Reshaping a nanobody against a DUF4296 domain-containing protein

Our target is a DUF4296 domain-containing protein from Bacteroidota, or possibly one domain of it: MLKQLISISLIVVLSTACSFKKQTAEISPDSVFTEDSMKLLLIDFYLTEASLRQLERSGKDVSLHSVHYYDLMLEKYNCDTSKITRSYQYWSRQPEKLQQLTNQALDSLIIMETILQDKK

Our starting binder is a nanobody of 118 residues: QVQLVETGGGLVQPGGSLKLSCAASGSIGRVLFEGWYRQAPGKQRELVATMVFRGLTDSEDSVKGRFTISRDNAKNTVYLQMNSLKPEDTAVYYCNALYVSRGVQDYWGQGTQVTVSS

Co-folded model of the target and the binder:
């Protein structure tokens, strides 16, 4: 009699087999750079690439300087390469917005270049 | 216009290796992102390996330690070294590149088949 009651109370079956593990390619907006931060990152990217190109023209070792400059960029934004990759994947699904951000970043740099050329 | 051309796919036995190449033709802008994606039949295209800023690399967990992305700057060519291949790596592999000059230039290759089978 007592054994039958104990057997009934132990029937807790985890039958959540219908709950498939959702393989989501969805990227949370909270896990990527905001529009404003993405624009600032693009400006810093353009400036870093310009500096590396100048070093290359001077015959210097771009590989060592590249690692250093991009490590400083990761520290500035308190991020890793995964956040940059996720942000690219996220914003590439909104190509008009991404194009707007890159154009705004380039326009800022063109204005700065024009000012520097006028001082020569 | 830039074109991305993948080469190096083929049939290989489990445990084998392949090296994929993605050559960019034409005048590219500044390289923001380069990546390898794969798509198995009936599955969504998934990211495999990435290179950001011409040198900062990452690989997805499913291929970490087996696949390595690299770049030859002089040839504007991106590689995917695939080691210890498994049947579940069978897919069409695509390279993707984001170049930035005036605006965004997002390019995809047409894909190369990798088949891992006895």
């Amino acid at each position: 009699m007592l054994k039958q009651l104990i057997s009934i109370s132990l029937i807790v079956v985890l039958s959540t087999a219908c709950s498939f593990k959702k393989q989501t390619a969805e990227i949370s907006p909270d896990s990527v750079f905001t529009e404003d931060s993405m624009k600032l990152l693009l400006i810093d990217f353009y400036l870093t690439e310009a500096s590396l190109r100048q070093l290359e023209r001077s015959g210097k070792d771009v590989s060592l300087h590249s690692v250093h400059y991009y490590d400083l960029m990761l520290e500035k934004y308190n991020c890793d390469t995964s956040k940059i990759t996720r942000s690219y994947q996220y914003w590439s699904r909104q190509p008009e917005k991404l194009q707007q951000l890159t154009n705004q970043a380039l326009d800022s740099l063109i204005i700065m270049e024009t000012i520097l050329q006028d001082k020569k | 216009q830039v074109q991305l051309v993948e080469t190096g796919g083929g049939l290989v036995q489990p445990g084998g290796s392949l090296k994929l190449s993605c050559a960019a033709s034409g005048s590219i802008g500044r390289v923001l992102f380069e990546g390898w994606y794969r798509q198995a039949p009936g599955k969504q295209r998934e990211l495999v390996a990435t290179m950001v800023f011409r040198g900062l690399t990452d690989s997805e967990d499913s291929v970490k330690g087996r696949f390595t992305i690299s770049r030859d700057n002089a040839k504007n060519t991106v590689y995917l070294q695939m080691n210890s291949l498994k049947p579940e790596d069978t897919a069409v592999y695509y390279c993707n590149a984001l170049y930035v000059s005036r605006g965004v230039q997002d390019y995809w290759g047409q894909g190369t088949q990798v088949t891992v089978s006895s």

The site is helical and largely hydrophobic. The binder's CDR1 loop lies around target Phe45, CDR2 reaches toward target Tyr70 and Ile84, and CDR3 meets target Tyr46, Tyr88 and Thr102. Numbering runs sequentially along each chain, with no antibody scheme. Nothing here has been tested at the bench: structures and binding effects alike are computed. Each trial alters the best design so far, which we call the reference.

We begin with p.Asp58Ala in CDR2, which is predicted to underperform the reference. The aspartate forms a hydrogen bond with target Ser82, which alanine cannot do. That loss may be the cause, but the variant cannot be placed reliably on the target.

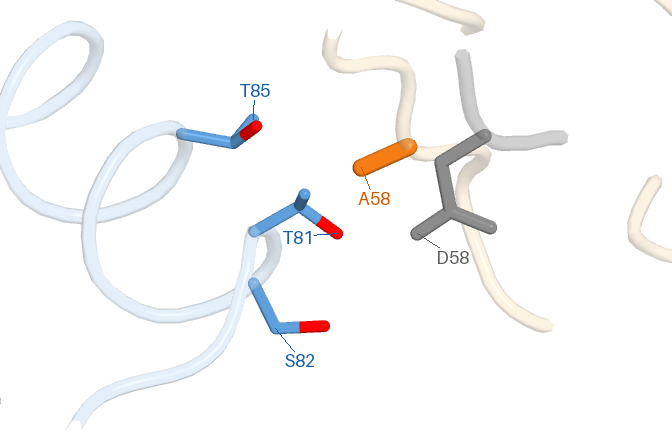
Here is p.Asp58Ala, with the old side chain in gray, the new one in orange, and target Thr81, Ser82 and Thr85 in blue. Dashes in these pictures mark polar contacts in a single prediction; a bond that most other predictions lack is treated as absent in the text.

The modelled effect of p.Phe33Ser, in CDR1, is detrimental. The phenylalanine rests against target Tyr88. No dependable pose emerges with serine, which is presumably too small and polar to cover that ring.

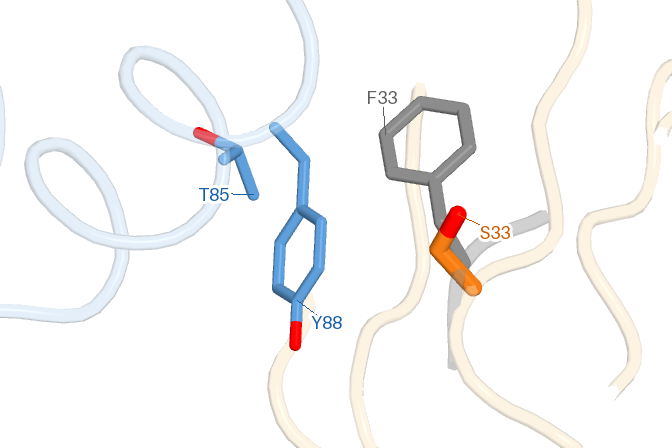
This is p.Phe33Ser beside target Thr85 and Tyr88.

With p.Ser101Ile, in CDR3, predicted affinity stays about where it was. Serine only grazes target Tyr46 and Leu106, and isoleucine finds no lasting partner, so the added hydrophobic surface seems to go unused. We keep serine.

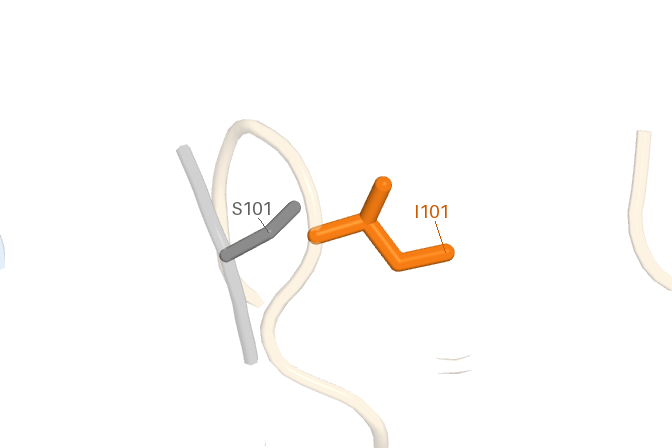
For p.Ser101Ile, the old binder is laid onto the new pose, with no target residue near enough to draw.

With p.Phe33Tyr, the binder may well hold the target less avidly, according to the prediction. The ring that meets target Tyr88 gains only a hydroxyl, yet the pose becomes uncertain. Since serine also fares poorly, this spot may dislike polar groups.

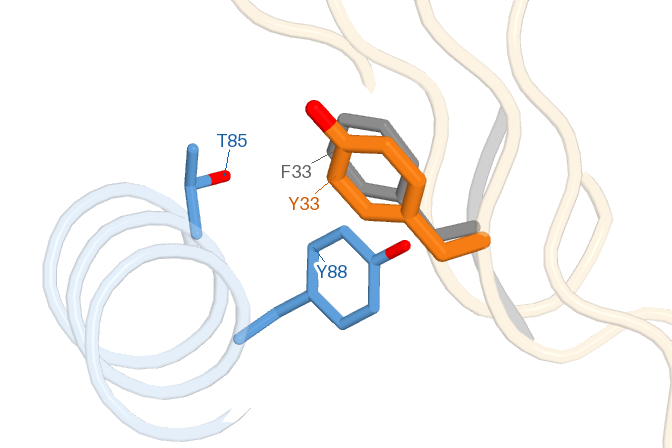
We see p.Phe33Tyr with target Thr85 and Tyr88.

There is reason to expect that p.Thr57Asn, in CDR2, makes binding neither stronger nor weaker. Both side chains merely brush target Thr81, so little seems to be at stake. Threonine stays.

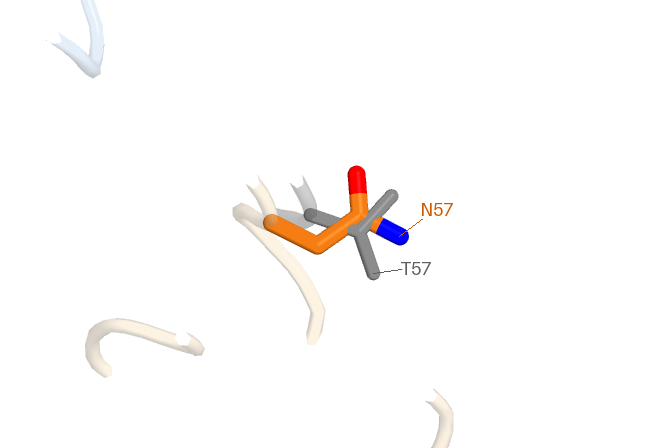
This view of p.Thr57Asn has no target residue within drawing distance.

Carrying p.Phe53Val, the binder is predicted to engage the target less readily. This CDR2 phenylalanine nestles among target Phe45, Tyr70, Met73 and Ile84. Valine gives no trustworthy pose; though hydrophobic, it is probably too short to span that cluster.

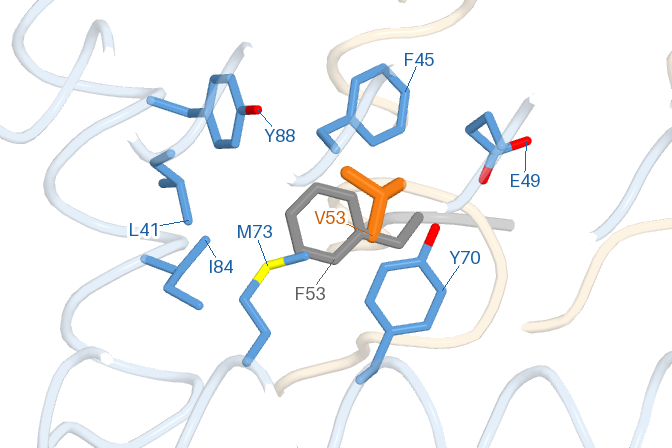
Here p.Phe53Val appears among target residues including Phe45, Tyr70, Met73 and Ile84.

Next, p.Val100Ile in CDR3 roughly matches the reference in the computation. Isoleucine keeps valine's contact with target Tyr46 and adds target Thr102. Elsewhere, binder Phe53 picks up target Tyr88 while binder Leu98 loses it, and binder Val104 gains packing and a backbone hydrogen bond with target Gln99. The reshuffle brings no clear benefit, so we keep valine.

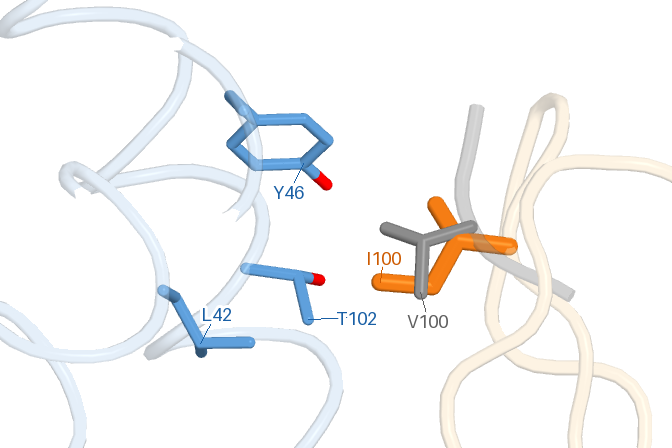
This is p.Val100Ile with target Leu42, Tyr46 and Thr102.

The computed effect of p.Val104Leu, also in CDR3, is unfavorable. Valine sits against target Leu98 and Thr102. The longer leucine may fit badly there, but without a reliable pose that is only a guess.

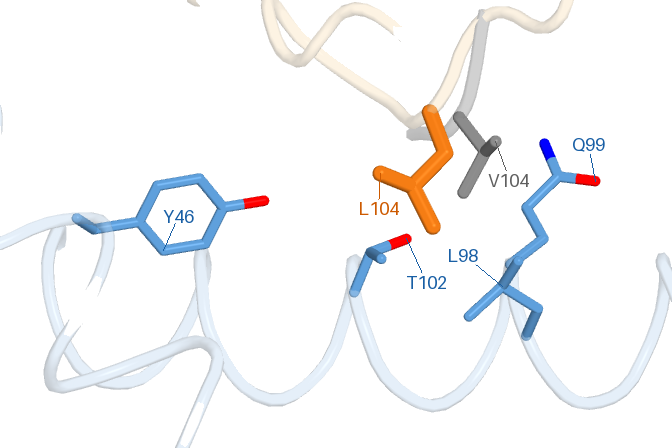
The p.Val104Leu variant is laid onto the earlier pose, beside target Tyr46, Leu98, Gln99 and Thr102.

With p.Arg54Lys, in CDR2, predicted affinity falls. Arginine forms a salt bridge with target Glu49. Lysine keeps the charge but leaves the binder's placement in doubt, suggesting that arginine's reach or its broad hydrogen-bonding tip matters too.

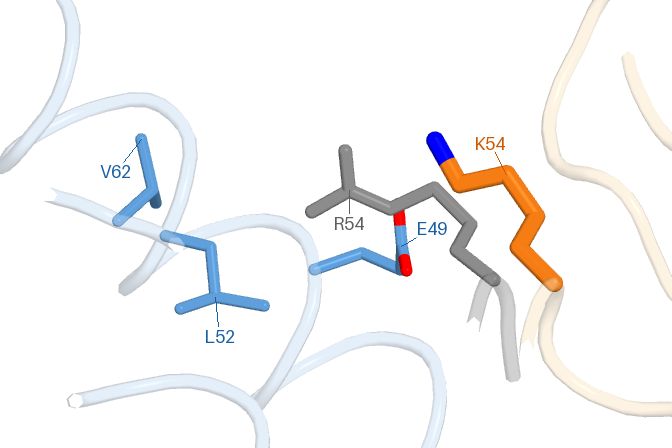
We see p.Arg54Lys near target Glu49, Leu52 and Val62.

With p.Leu56Tyr, in CDR2, the prediction is that the binder may well bind far more avidly. Tyrosine preserves leucine's packing against target Tyr70, Leu74 and Thr81, and adds hydrogen bonds to the backbone of target Val67 and Asp71 and to the Asp71 side chain. A hydrophobic ring with a polar anchor at its tip appears to suit this patch.

Other contacts shift as well. Binder Val52, Asn96 and Val100 gain packing with target Thr81, Tyr88 and Phe45, respectively, while binder Leu32, Asp58 and Val104 lose their contacts with target Leu42, Ser82 and Leu98. This variant replaces the starting design as the reference.

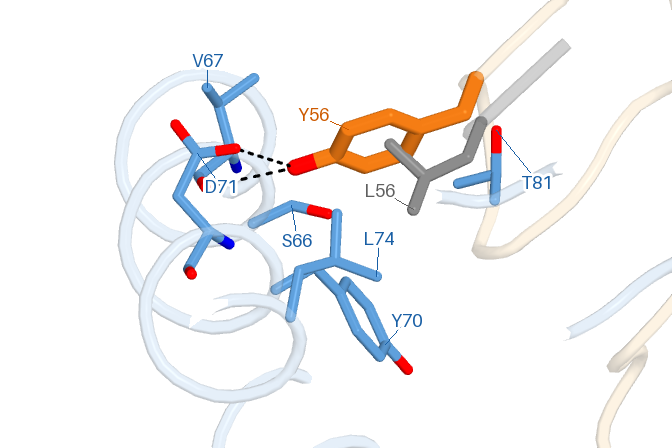
Here is p.Leu56Tyr among target Ser66, Val67, Tyr70, Asp71, Leu74 and Thr81.

We can expect p.Arg54Tyr to make binding weaker. The salt bridge to target Glu49 disappears, and tyrosine only skims that residue and target Tyr70. A new contact between binder Gln44 and target Thr24 apparently does not compensate.

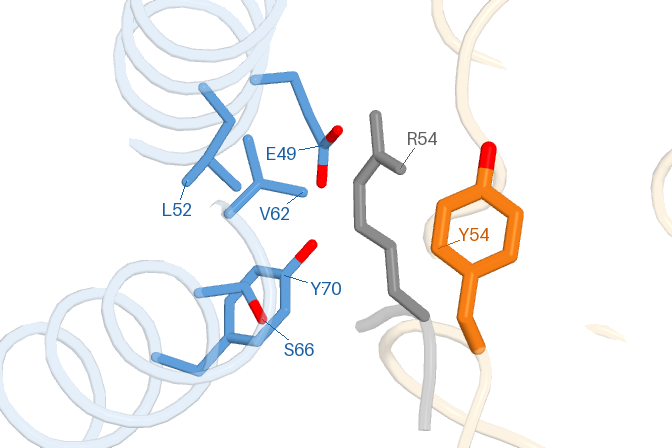
This is p.Arg54Tyr with target Glu49, Leu52, Val62, Ser66 and Tyr70.

Given p.Tyr56Thr, the modelled binder takes hold far less readily. No convincing pose is found. Threonine has a hydroxyl too, but probably cannot carry it as far as target Val67 and Asp71, or replace the ring's packing.

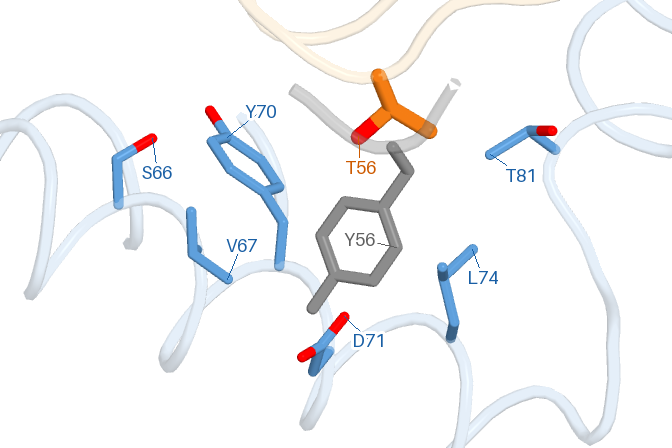
We see p.Tyr56Thr with target residues including Val67, Tyr70, Asp71 and Leu74.

The substitution p.Leu32Phe, in CDR1, is predicted to outperform the reference by a wide margin. At this point leucine leans only on target Phe45. Phenylalanine keeps that contact and extends to target Met38, Leu41, Leu42 and Ile84, apparently filling a hydrophobic pocket that leucine leaves partly empty. Phe32 joins Tyr56 in the reference.

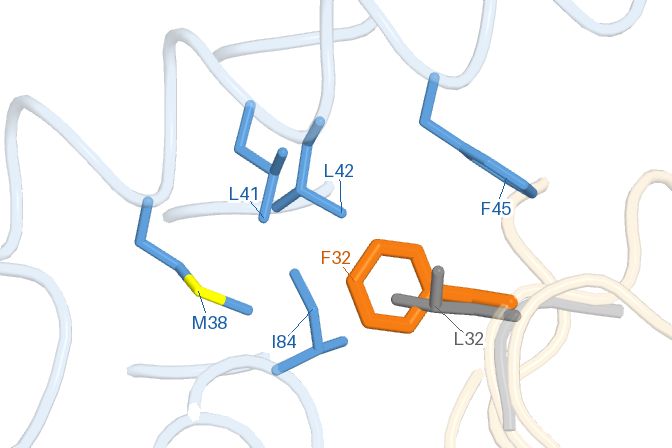
Here is p.Leu32Phe among target Met38, Leu41, Leu42, Phe45 and Ile84.

The computed effect of p.Phe33Ile is about neutral. Both side chains lie against target Thr85 and Tyr88. Together with the serine and tyrosine trials, made on an earlier reference, this suggests that the position needs nonpolar bulk but not necessarily a ring. Phenylalanine stays.

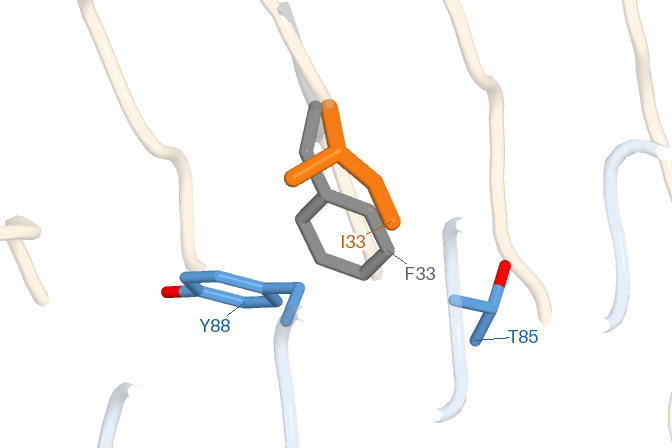
This is p.Phe33Ile beside target Thr85 and Tyr88.

With p.Arg30Pro, in CDR1, modelled affinity drops. Proline touches target Phe45, Tyr46 and Glu49 just as arginine does. Hydrogen bonds even appear between the binder's Ser101 backbone and target Gln99, and between binder Gln105 and target Thr102. The contacts do not explain this result.

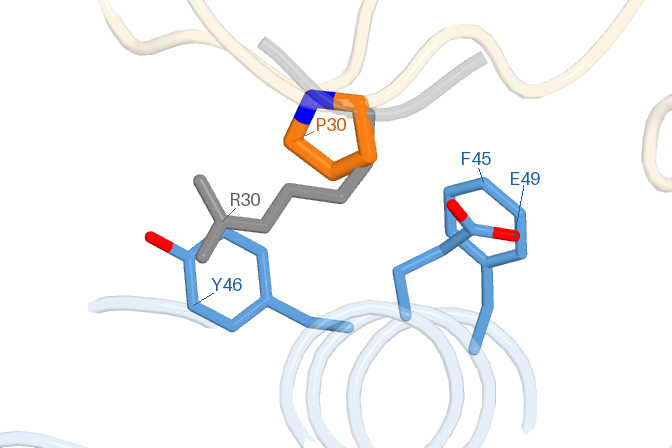
We see p.Arg30Pro with target Phe45, Tyr46 and Glu49.

With p.Tyr56Thr again, now alongside Phe32, the computation says the binder may well bind far less avidly. This time we have a pose to inspect. Threonine retains target Thr81, but loses the packing with target Tyr70 and Leu74 and the hydrogen bonds to target Val67 and Asp71, supporting the idea that it is too short.

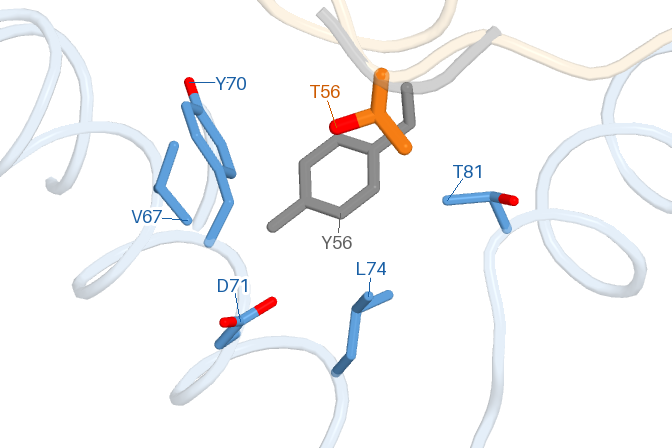
Here is p.Tyr56Thr with target Val67, Tyr70, Asp71, Leu74 and Thr81.

There is reason to expect that p.Val52Thr, in CDR2, makes binding much weaker. Valine is tucked against target Thr81 and Ile84. Threonine has nearly the same shape but trades a methyl for a hydroxyl, which may be costly to bury. Its pose is too uncertain to confirm this.

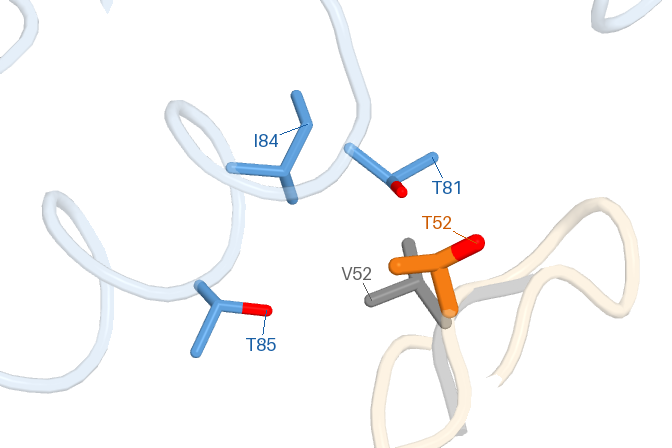
The p.Val52Thr variant is laid onto the earlier pose, beside target Thr81, Ile84 and Thr85.

Carrying p.Leu98Tyr in CDR3, the binder is predicted to bind more readily. Leucine contacts target Tyr88; tyrosine also reaches target Leu42 and the target's own Leu98, and forms a hydrogen bond with target Thr102. The binder's framework Tyr37 gains a hydrogen bond to target Gln89 as well. The benefit plausibly comes from ring and hydroxyl both finding partners, and Tyr98 enters the reference.

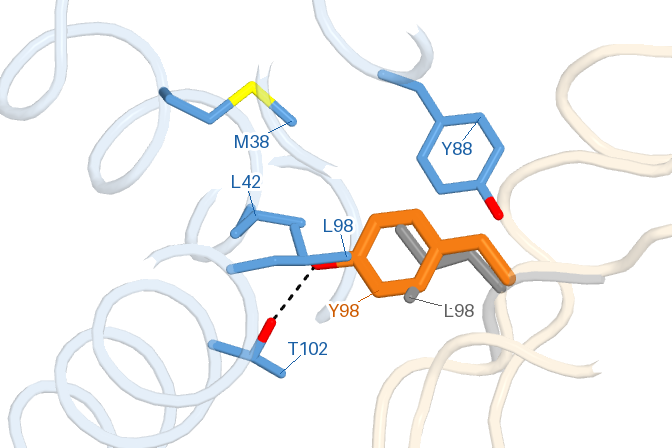
This is p.Leu98Tyr among target Met38, Leu42, Tyr88, Leu98 and Thr102.

The substitution p.Phe32Ile is computed to underperform the reference. Isoleucine holds on to target Phe45 but gives up target Met38, Leu41, Leu42 and Ile84. Like leucine, it seems too small for the pocket, so phenylalanine stays.

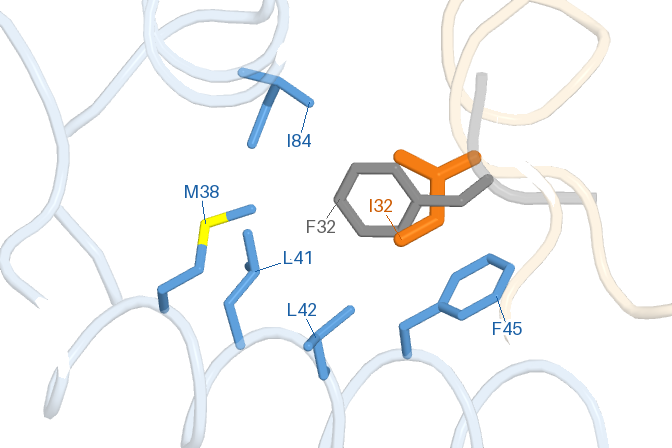
We see p.Phe32Ile with target Met38, Leu41, Leu42, Phe45 and Ile84.

The best design overall carries p.Leu32Phe, p.Leu56Tyr and p.Leu98Tyr. It is predicted to bind far better than the starting nanobody, and its interface is modelled with confidence. Its sequence is: QVQLVETGGGLVQPGGSLKLSCAASGSIGRVFFEGWYRQAPGKQRELVATMVFRGYTDSEDSVKGRFTISRDNAKNTVYLQMNSLKPEDTAVYYCNAYYVSRGVQDYWGQGTQVTVSS

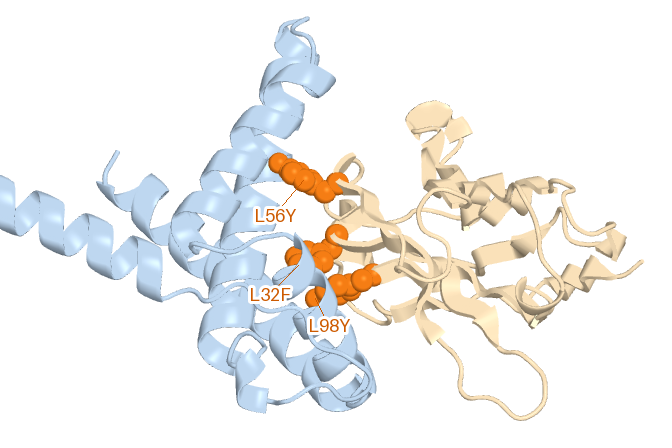
The whole final complex shows the target in pale blue and the binder in pale orange, with side chains that differ from the start as orange spheres.

So what does this target want? The predictions favor aromatic side chains that fill its hydrophobic patches: binder Phe32 in the pocket by target Met38, Leu41 and Leu42, and binder Phe53 among target Phe45, Tyr70 and Met73. They favor tyrosine where a hydrogen-bond partner is within reach, as binder Tyr56 finds at target Val67 and Asp71, and binder Tyr98 at target Thr102. Around these, they favor a binder with valine at 52, phenylalanine or isoleucine at 33, and arginine at 54 facing target Glu49.

On the binder, the predictions discourage smaller side chains at 32, 53 and 56, hydroxyls at 33 and 52, and even lysine in place of Arg54. They also disfavor proline at 30, alanine at 58 and leucine at 104, though the latter two are tried only on the starting design, whose contacts there later change. The substitutions at 57, 100 and 101 make little difference. Added bulk appears to pay off where it fills a pocket or brings a polar group to a partner.